A minibinder for phage head decoration protein D

The starting design is a 75-residue minibinder that lays two helices and neighbouring loops against the strands of its target, bacteriophage lambda head decoration protein D from Cardiobacterium. Every structure and binding effect described here is computed, not measured.

Target sequence: MPQANILSLGINLKEAVKRGQLVSMTGELATTGSKEPIGVAQYDGKAGERIPAIALGLADITASGLAVGDGVKANAGNAEKATSTAEAFAFVHSVEGSRVEIFIK

Starting design: SPYTYLTPPPGMEKNPGEVAIVDATLDIRIDLLREGPKRRAVPIIEQALEDYPKLSARQRARLERFLAEVKARND

Co-folded model of the target and the binder:
């Protein structure tokens, strides 16, 4: 499934990230409530590098335990099921094994 | 994967905003940002104004007005 990148942002990384991890605007692995997720990293990157992240649109992540329609929150760069709509920055659009596509709005 | 052709090449990560913005795609971006929470929309719009130097003066003014509208919202 192709990603549908509506808006990407350049993120200056403060720590190492992997493609498909959730990142904050400050360039850290995202955790909802503290390091709010801004988007999904499109490349592996190291501290001090600038990488694109999808901030709006359809993005691929690797996750388990998510179903279509679930809200998504972040924990240390990993996607988890949000416990409320207010917590969610994205919603699961499709699931194929461990490959999950989220719609970020 | 049959969909990997949409993945940008590694060099594009440096310059996500080098592509000129067509007005119709700007409408879509604004609509999505309006639907979302202020806490996401404000930093996204601010960063986009930095990342897209090829925005026309009219497009930039439109985004700046929209940013002010979002900042004025009570979320």
């Amino acid at each position: 499934m192709p990603q549908a990148n509506i808006l990407s942002l350049g993120i200056n990384l403060k720590e190492a990230v992997k493609r498909g991890q959730l990142v904050s605007m400050t360039g850290e692995l995202a955790t909802t409530g503290s390091k709010e997720p801004i988007g999904v990293a499109q490349y592996d990157g190291k501290a001090g590098e600038r990488i694109p992240a999808i901030a709006l649109g359809l993005a691929d992540i690797t996750a388990s335990g998510l179903a279509v329609g679930d809200g998504v929150k972040a924990n240390a760069g990993n996607a988890e099921k949000a416990t409320s709509t207010a917590e969610a920055f994205a919603f699961v659009h499709s699931v194929e094994g461990s490959r999950v596509e989220i719609f970020i709005k | 994967s049959p969909y990997t052709y949409l993945t940008p090449p590694p060099g594009m990560e440096k310059n996500p905003g080098e592509v000129a913005i067509v007005d119709a795609t700007l409408d879509i971006r604004i609509d999505l940002l309006r639907e979302g929470p202020k806490r996401r929309a404000v930093p996204i719009i601010e960063q986009a104004l930095e990342d897209y130097p090829k925005l026309s003066a009219r497009q930039r003014a439109r985004l700046e007005r929209f940013l002010a509208e979002v900042k004025a919202r009570n979320d």

On the binder's first helix, Ile28, Arg29, Leu32 and Leu33 cover the target's hydrophobic Ile6, Leu7 and Leu56. On the second, Arg40 hydrogen-bonds to the target backbone, Ile44 and Gln47 rest against target Leu9, and Asp51 forms a salt bridge with target Arg50. All replacements are in the binder, and each mutant is compared with its parent, the best design so far.

1. Q: What does Ile28→Glu do? A: It is predicted to improve binding. This first-helix position trades hydrophobic contact with target Ile6 for a hydrogen bond to target Asn5, and binder Leu32 also leaves Ile6. The new polar contact may outweigh the lost packing. This mutant becomes the parent.

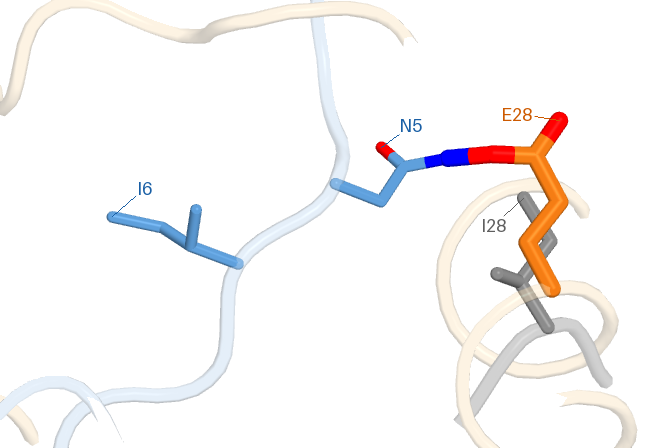
Ile28→Glu is shown with the old side chain in gray, the new one in orange, and target Asn5 and Ile6 in blue. Dashes in these pictures mark polar contacts in a single prediction; a bond that most other predictions lack is treated as absent in the text.

2. Q: How does Lys14→Gly/Glu28→Ile/Pro37→Leu fare? A: It scores far below the parent, with no reliable placement on the target. It removes the group that bonds to target Asn5 and alters two loop residues that only graze the target. Since the starting design docks with Ile28, changed loop flexibility may contribute.

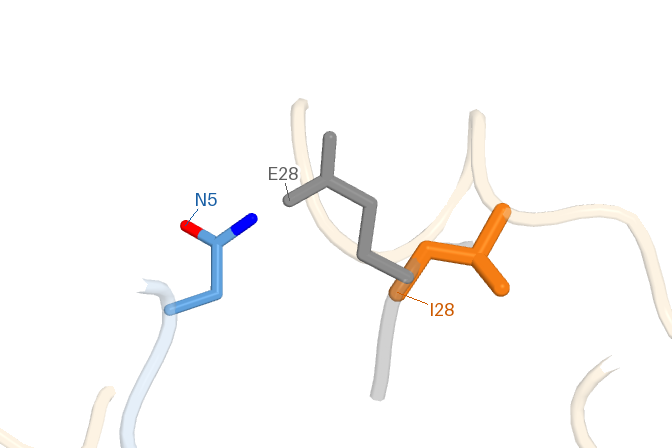
Glu28→Ile is overlaid on the parent's pose beside target Asn5.

3. Q: What follows from Met12→Leu/Gly36→Gln? A: The pair is expected to reduce affinity sharply. In the parent, Met12 just brushes target Ser8 and Gly36 has no lasting contact. These sparse loop contacts do not explain why the mutant's position becomes uncertain.

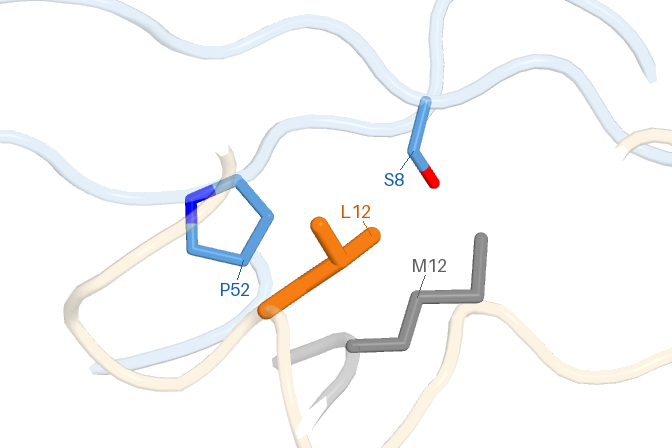
Met12→Leu appears with target Ser8 and Pro52.

4. Q: What about Thr4→Leu/Met12→Asn/Asp51→Leu? A: This mutant is predicted to impair binding severely, and no clear docking emerges. Thr4 and Met12 touch the target only lightly, but Asp51 pairs with target Arg50 and bonds to the backbone of target Gly10. Leucine can do neither, a plausible cause that is not tested alone.

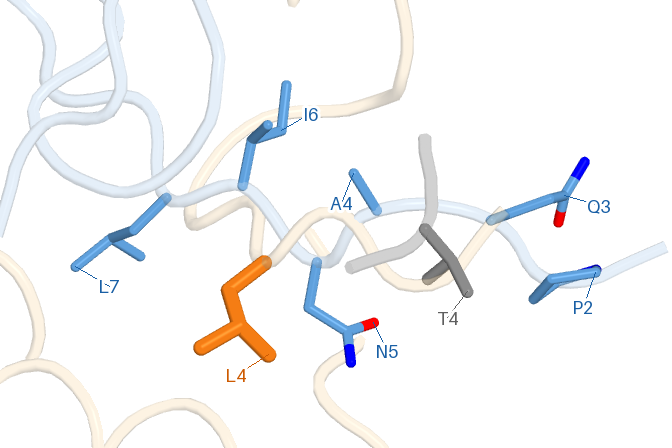
Thr4→Leu is overlaid on the parent's pose along target residues Pro2 to Leu7.

5. Q: How does Tyr5→Lys/Pro16→Tyr/Tyr52→Leu compare? A: It scores far lower, without a trustworthy bound arrangement. In the parent, Tyr5 lies against target Ala4, Pro16 against target Ser8, and Tyr52 against target Leu7 while bonding to the Ser8 backbone. Losing the ring and hydroxyl of Tyr52 may matter, but all three loop positions change together.

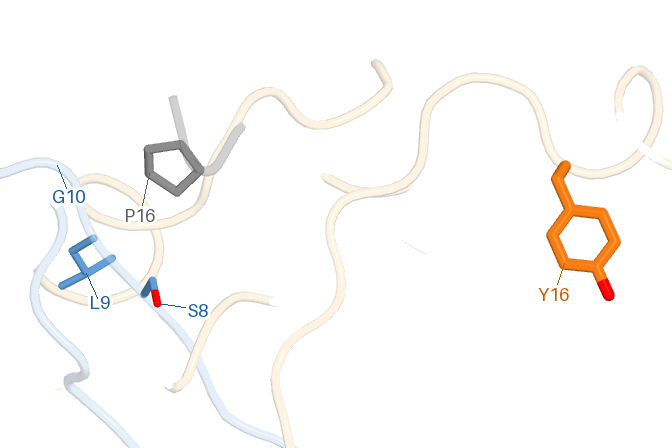
Pro16→Tyr is set on the parent's pose near target Ser8, Leu9 and Gly10.

6. Q: What does Gly36→Gln do alone? A: It is predicted to impair binding greatly, leaving the docking unresolved. Gly36 has no steady contact to lose. Glycine permits unusual backbone angles, so the loop between the helices may accommodate glutamine poorly in this particular parent.

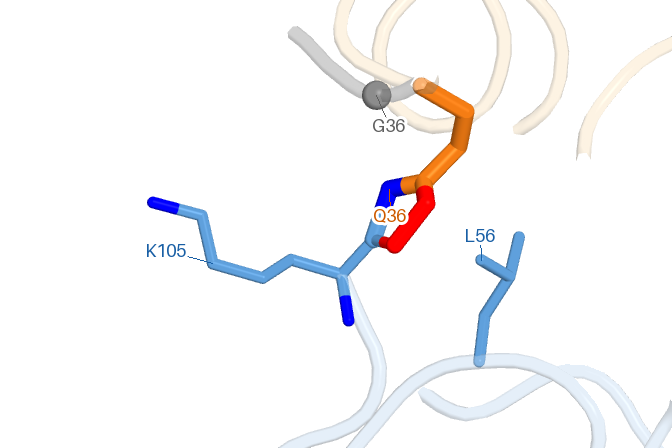
Gly36→Gln is shown with target Leu56 and Lys105.

7. Q: And Val19→Gln/Gly36→Gln? A: This pair also scores far below the parent. Neither original loop residue holds on to the target, and the mutant cannot be placed reliably. Gln36 alone produces such a drop, so the effect of Gln19 is unknown.

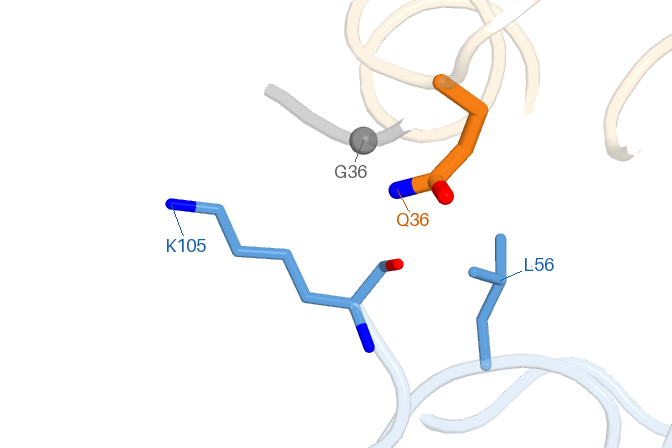
The Gly36→Gln replacement of this pair appears with target Leu56 and Lys105.

8. Q: What is the effect of Tyr5→Met/Gln47→Trp/Asp51→Glu? A: It is expected to reduce affinity greatly, and the binding mode becomes unclear. In the parent, Tyr5 meets target Ala4, and Gln47 fits against target Leu9 and Met25. Tryptophan may crowd that patch, while glutamate keeps the charge of Asp51 but may overreach target Gly10 and Arg50. Neither idea is tested separately.

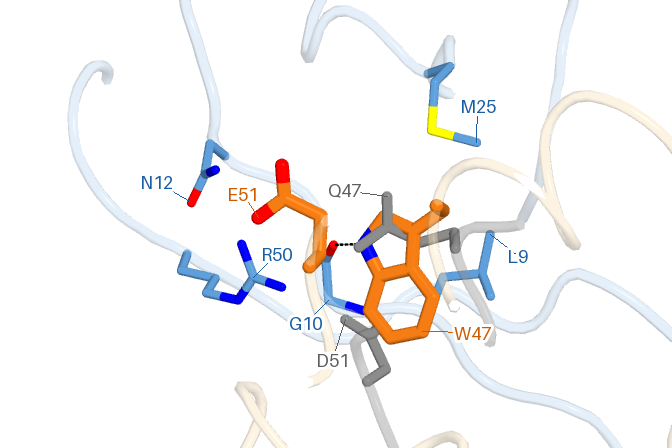
Gln47→Trp/Asp51→Glu is shown among target Leu9, Gly10, Asn12, Met25 and Arg50.

9. Q: Where does Glu18→Tyr stand? A: It scores far below the parent, with no dependable docking. A charged loop residue becomes aromatic, but Glu18 has no regular partner on the target, so contacts do not explain the result.

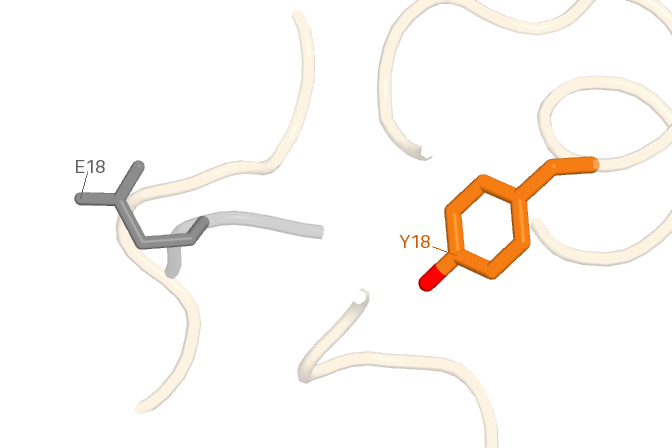
Glu18→Tyr is overlaid on the parent's pose, with no target residue near enough to draw.

10. Q: What happens with Thr7→Asp/Gly36→Gln? A: The pair is predicted to impair binding heavily, and its placement is uncertain. Neither loop position engages the target steadily in the parent. Gln36 could again account for the loss, leaving the role of Asp7 open.

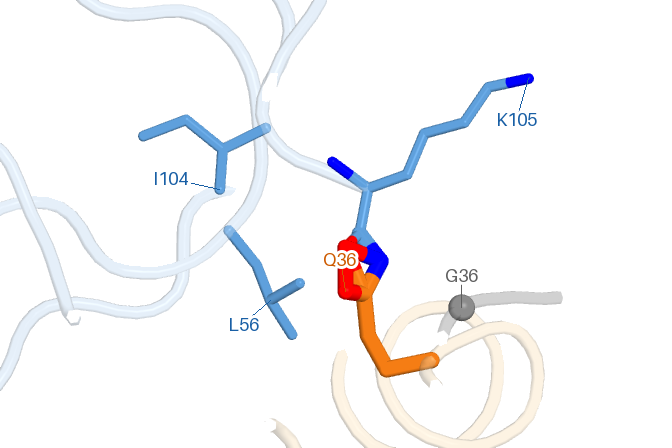
Gly36→Gln is drawn beside target Leu56, Ile104 and Lys105.

11. Q: How does Thr4→Trp/Tyr5→Val/Arg40→Phe perform? A: It scores far below the parent and gives no convincing complex. Thr4 and Tyr5 lie by the target's N-terminus, while Arg40 bonds to the backbone of target Pro37, Ile38, Ala55 and Lys105 and leans on target Phe89. A phenyl ring cannot donate those hydrogen bonds, which probably contributes.

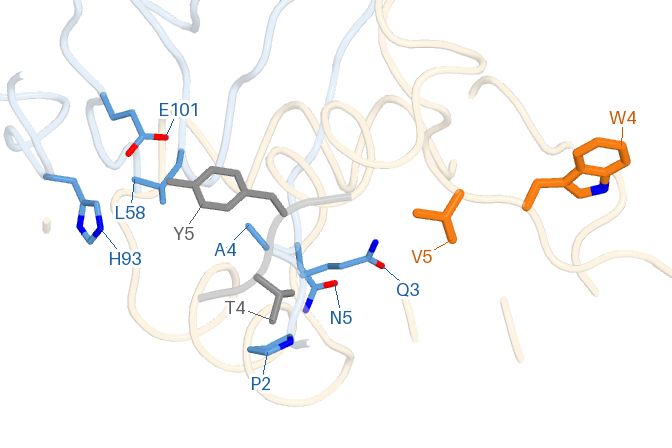
Thr4→Trp/Tyr5→Val is laid on the parent's pose near target Pro2 to Asn5, Leu58, His93 and Glu101.

12. Q: What comes of Arg39→Tyr/Arg40→Leu? A: It is expected to reduce affinity steeply, with no well-defined pose. The second helix gives up both the charge that pairs Arg39 with target Glu36 and the group through which Arg40 grips the target backbone. Either loss could be responsible.

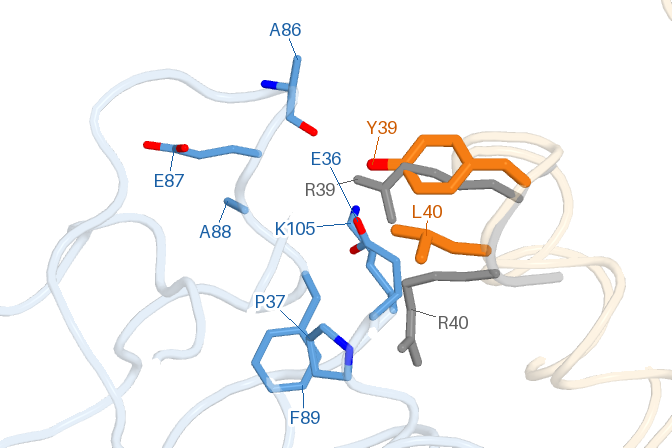
Arg39→Tyr/Arg40→Leu is overlaid on the parent's pose by target Glu36, Pro37, Ala86, Phe89 and Lys105.

13. Q: What does Glu13→Asp/Pro16→Leu/Glu35→Phe bring? A: It is predicted to impair binding severely, and the binder's location is left in doubt. In the parent, Glu13 rests on target Tyr43, Pro16 on target Ser8, and Glu35 forms a salt bridge with target Lys105. Phenylalanine cannot keep that bridge, though the loss cannot be assigned to one replacement.

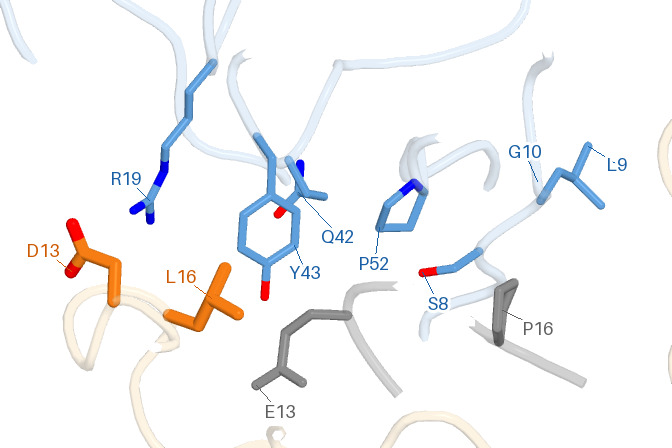
Glu13→Asp/Pro16→Leu is set on the parent's pose near target Ser8, Leu9, Tyr43 and Pro52.

14. Q: How does Pro16→Ala/Arg29→Val/Gly36→Gln fare? A: It is expected to enhance affinity. Val29 gives up arginine's hydrogen bond to the backbone of target Ile6 but nestles against target Leu7 and Leu56, a good chemical match. Gln36 lies along target Lys105, and Ala16 lets go of target Ser8. The binder shifts, bringing Glu28 and Leu32 onto target Ile6 and Ala48 onto target Leu7. Meanwhile Arg39 loses its bonds to target Glu36 and Ala86, and Arg40 its bond to target Pro37. Broader hydrophobic packing may repay those losses, and the new setting may be why Gln36 is now tolerated. All three replacements carry forward.

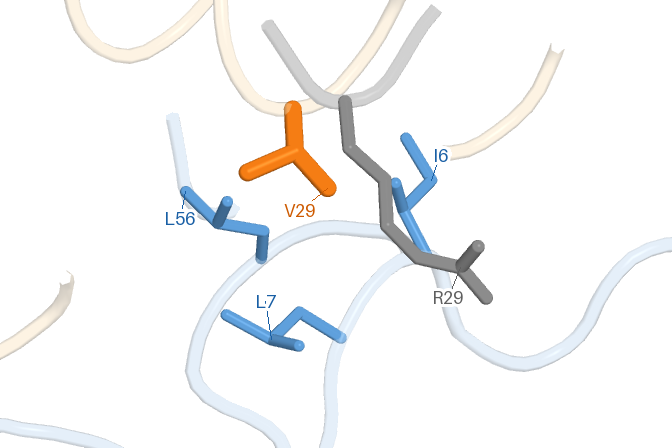
Arg29→Val is shown with target Ile6, Leu7 and Leu56.

15. Q: What about Tyr3→Ser/Leu32→Ile? A: It scores about level with the parent, which is retained. The pose shifts, and Ile32 keeps target Ile6 while exchanging target Leu56 and Phe103 for Lys105. Position 3, previously free, skims target Glu49, Arg50 and Ile51. The gains and losses appear to balance.

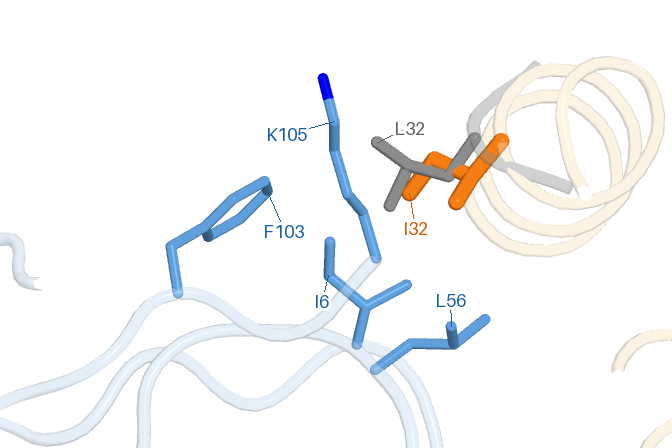
Leu32→Ile appears among target Ile6, Leu56, Phe103 and Lys105.

16. Q: What does Tyr5→Phe do? A: It is predicted to leave binding essentially unchanged. Tyr5 has no steady contact in this parent, whereas Phe5 settles against target Tyr43. That aromatic contact brings no evident benefit, and the replacement is not kept.

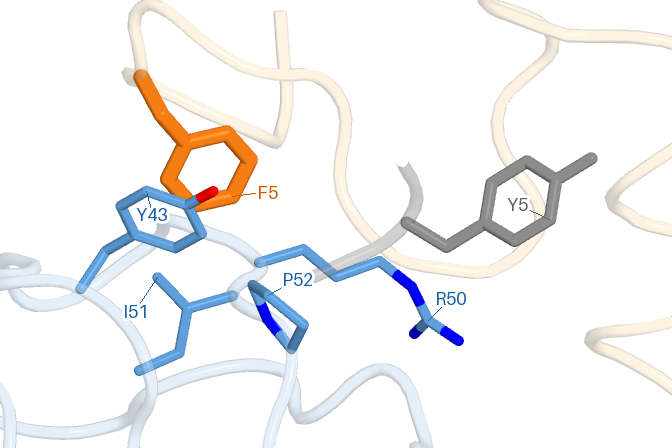
Tyr5→Phe is shown near target Tyr43, Arg50, Ile51 and Pro52, with the parent laid onto the mutant's pose.

17. Q: How does Met12→Leu/Arg40→Trp compare? A: It scores far below the parent and lacks a reliable pose. Met12 only grazes target Arg50 and Pro52, but Arg40 bonds to the backbone of target Ala55 and Lys105. Bulky tryptophan probably cannot reproduce those bonds, although Leu12 may share the blame.

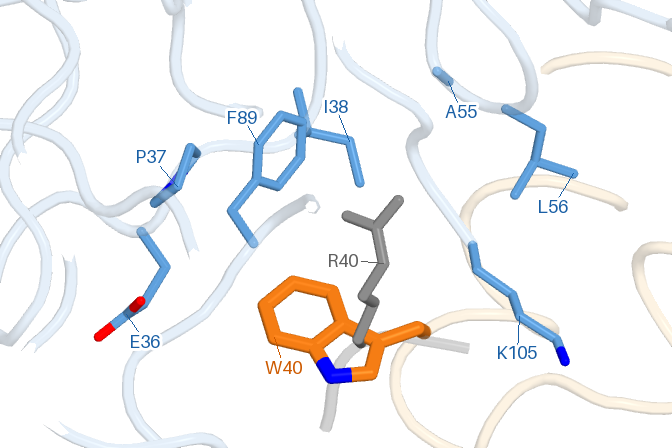
Arg40→Trp is drawn with target Pro37, Ile38, Ala55, Phe89 and Lys105.

18. Q: What is the effect of Leu33→Ile? A: It is expected to reduce affinity. Both side chains contact target Leu56, but binder Ala48 loses target Leu7, while Gln36 gains a hydrogen bond to the backbone of target Lys105. Isoleucine branches closer to the backbone and may disturb how the helices sit. Leu33 stays.

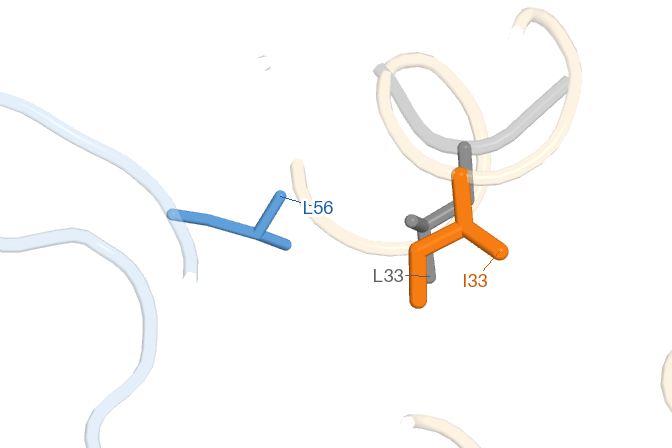
Leu33→Ile is shown beside target Leu56.

19. Q: What happens with Ala16→Leu/Arg39→Lys? A: The pair is predicted to improve binding. Leu16 reaches target Ser8 and Leu9, where alanine makes no lasting contact, and in the shifted pose binder Lys14 meets target Tyr43. Position 39 has no steady contact before or after, so loop packing is the likelier explanation, though the replacements are not separated. Both are kept.

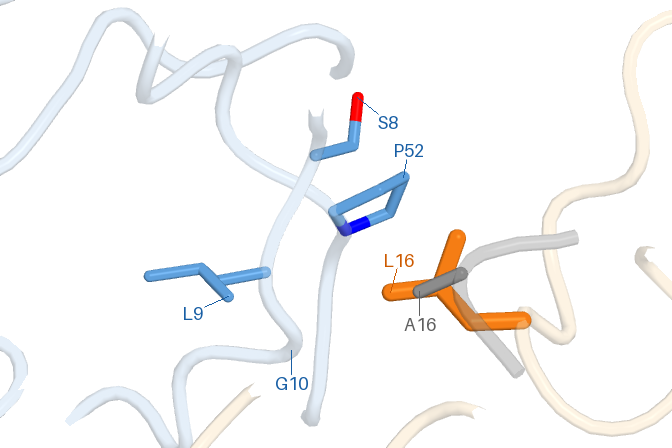
Ala16→Leu appears with target Ser8, Leu9, Gly10 and Pro52.

Mutant 19 is the best design overall and scores far above the start, from which it differs by Pro16→Leu/Ile28→Glu/Arg29→Val/Gly36→Gln/Arg39→Lys.

Final design: SPYTYLTPPPGMEKNLGEVAIVDATLDEVIDLLREQPKKRAVPIIEQALEDYPKLSARQRARLERFLAEVKARND

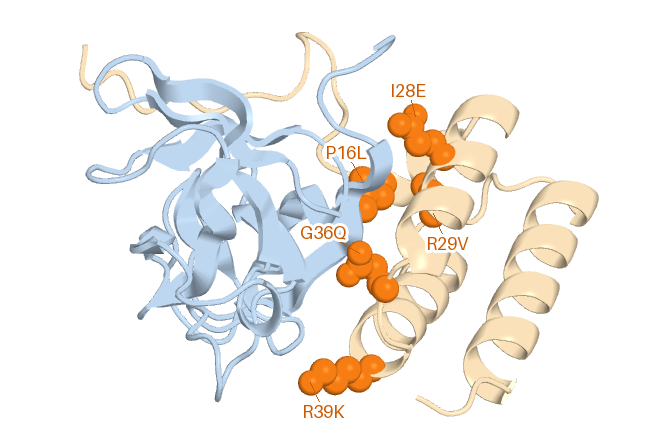
The final complex shows the target in pale blue and the binder in pale orange, with side chains that differ from the start as orange spheres.

Against this target, the predictions favor covering the hydrophobic strands with mostly aliphatic side chains. Binder Val29, Leu32 and Leu33 together cover target Leu7, Leu56 and Phe103, Ile44 and Ala48 meet target Leu9, Ile38 and Leu7, and Leu16 reaches target Ser8 and Leu9 from a loop. Longer polar side chains add packing: Lys14 on target Tyr43, Glu28 on target Ile6, Gln36 on target Lys105 and Gln47 on target Met25.

They also favor keeping the binder's hydrogen bonds to the target backbone, made by Arg40, Tyr52 and Asp51, the last of which also pairs with target Arg50. Every mutant that replaces one of these scores far lower, though always with other replacements present. The single changes they disfavor are isoleucine at 33, tyrosine at 18, and glutamine at 36 while Pro16 and Arg29 remain, so a replacement is best judged together with the sequence around it.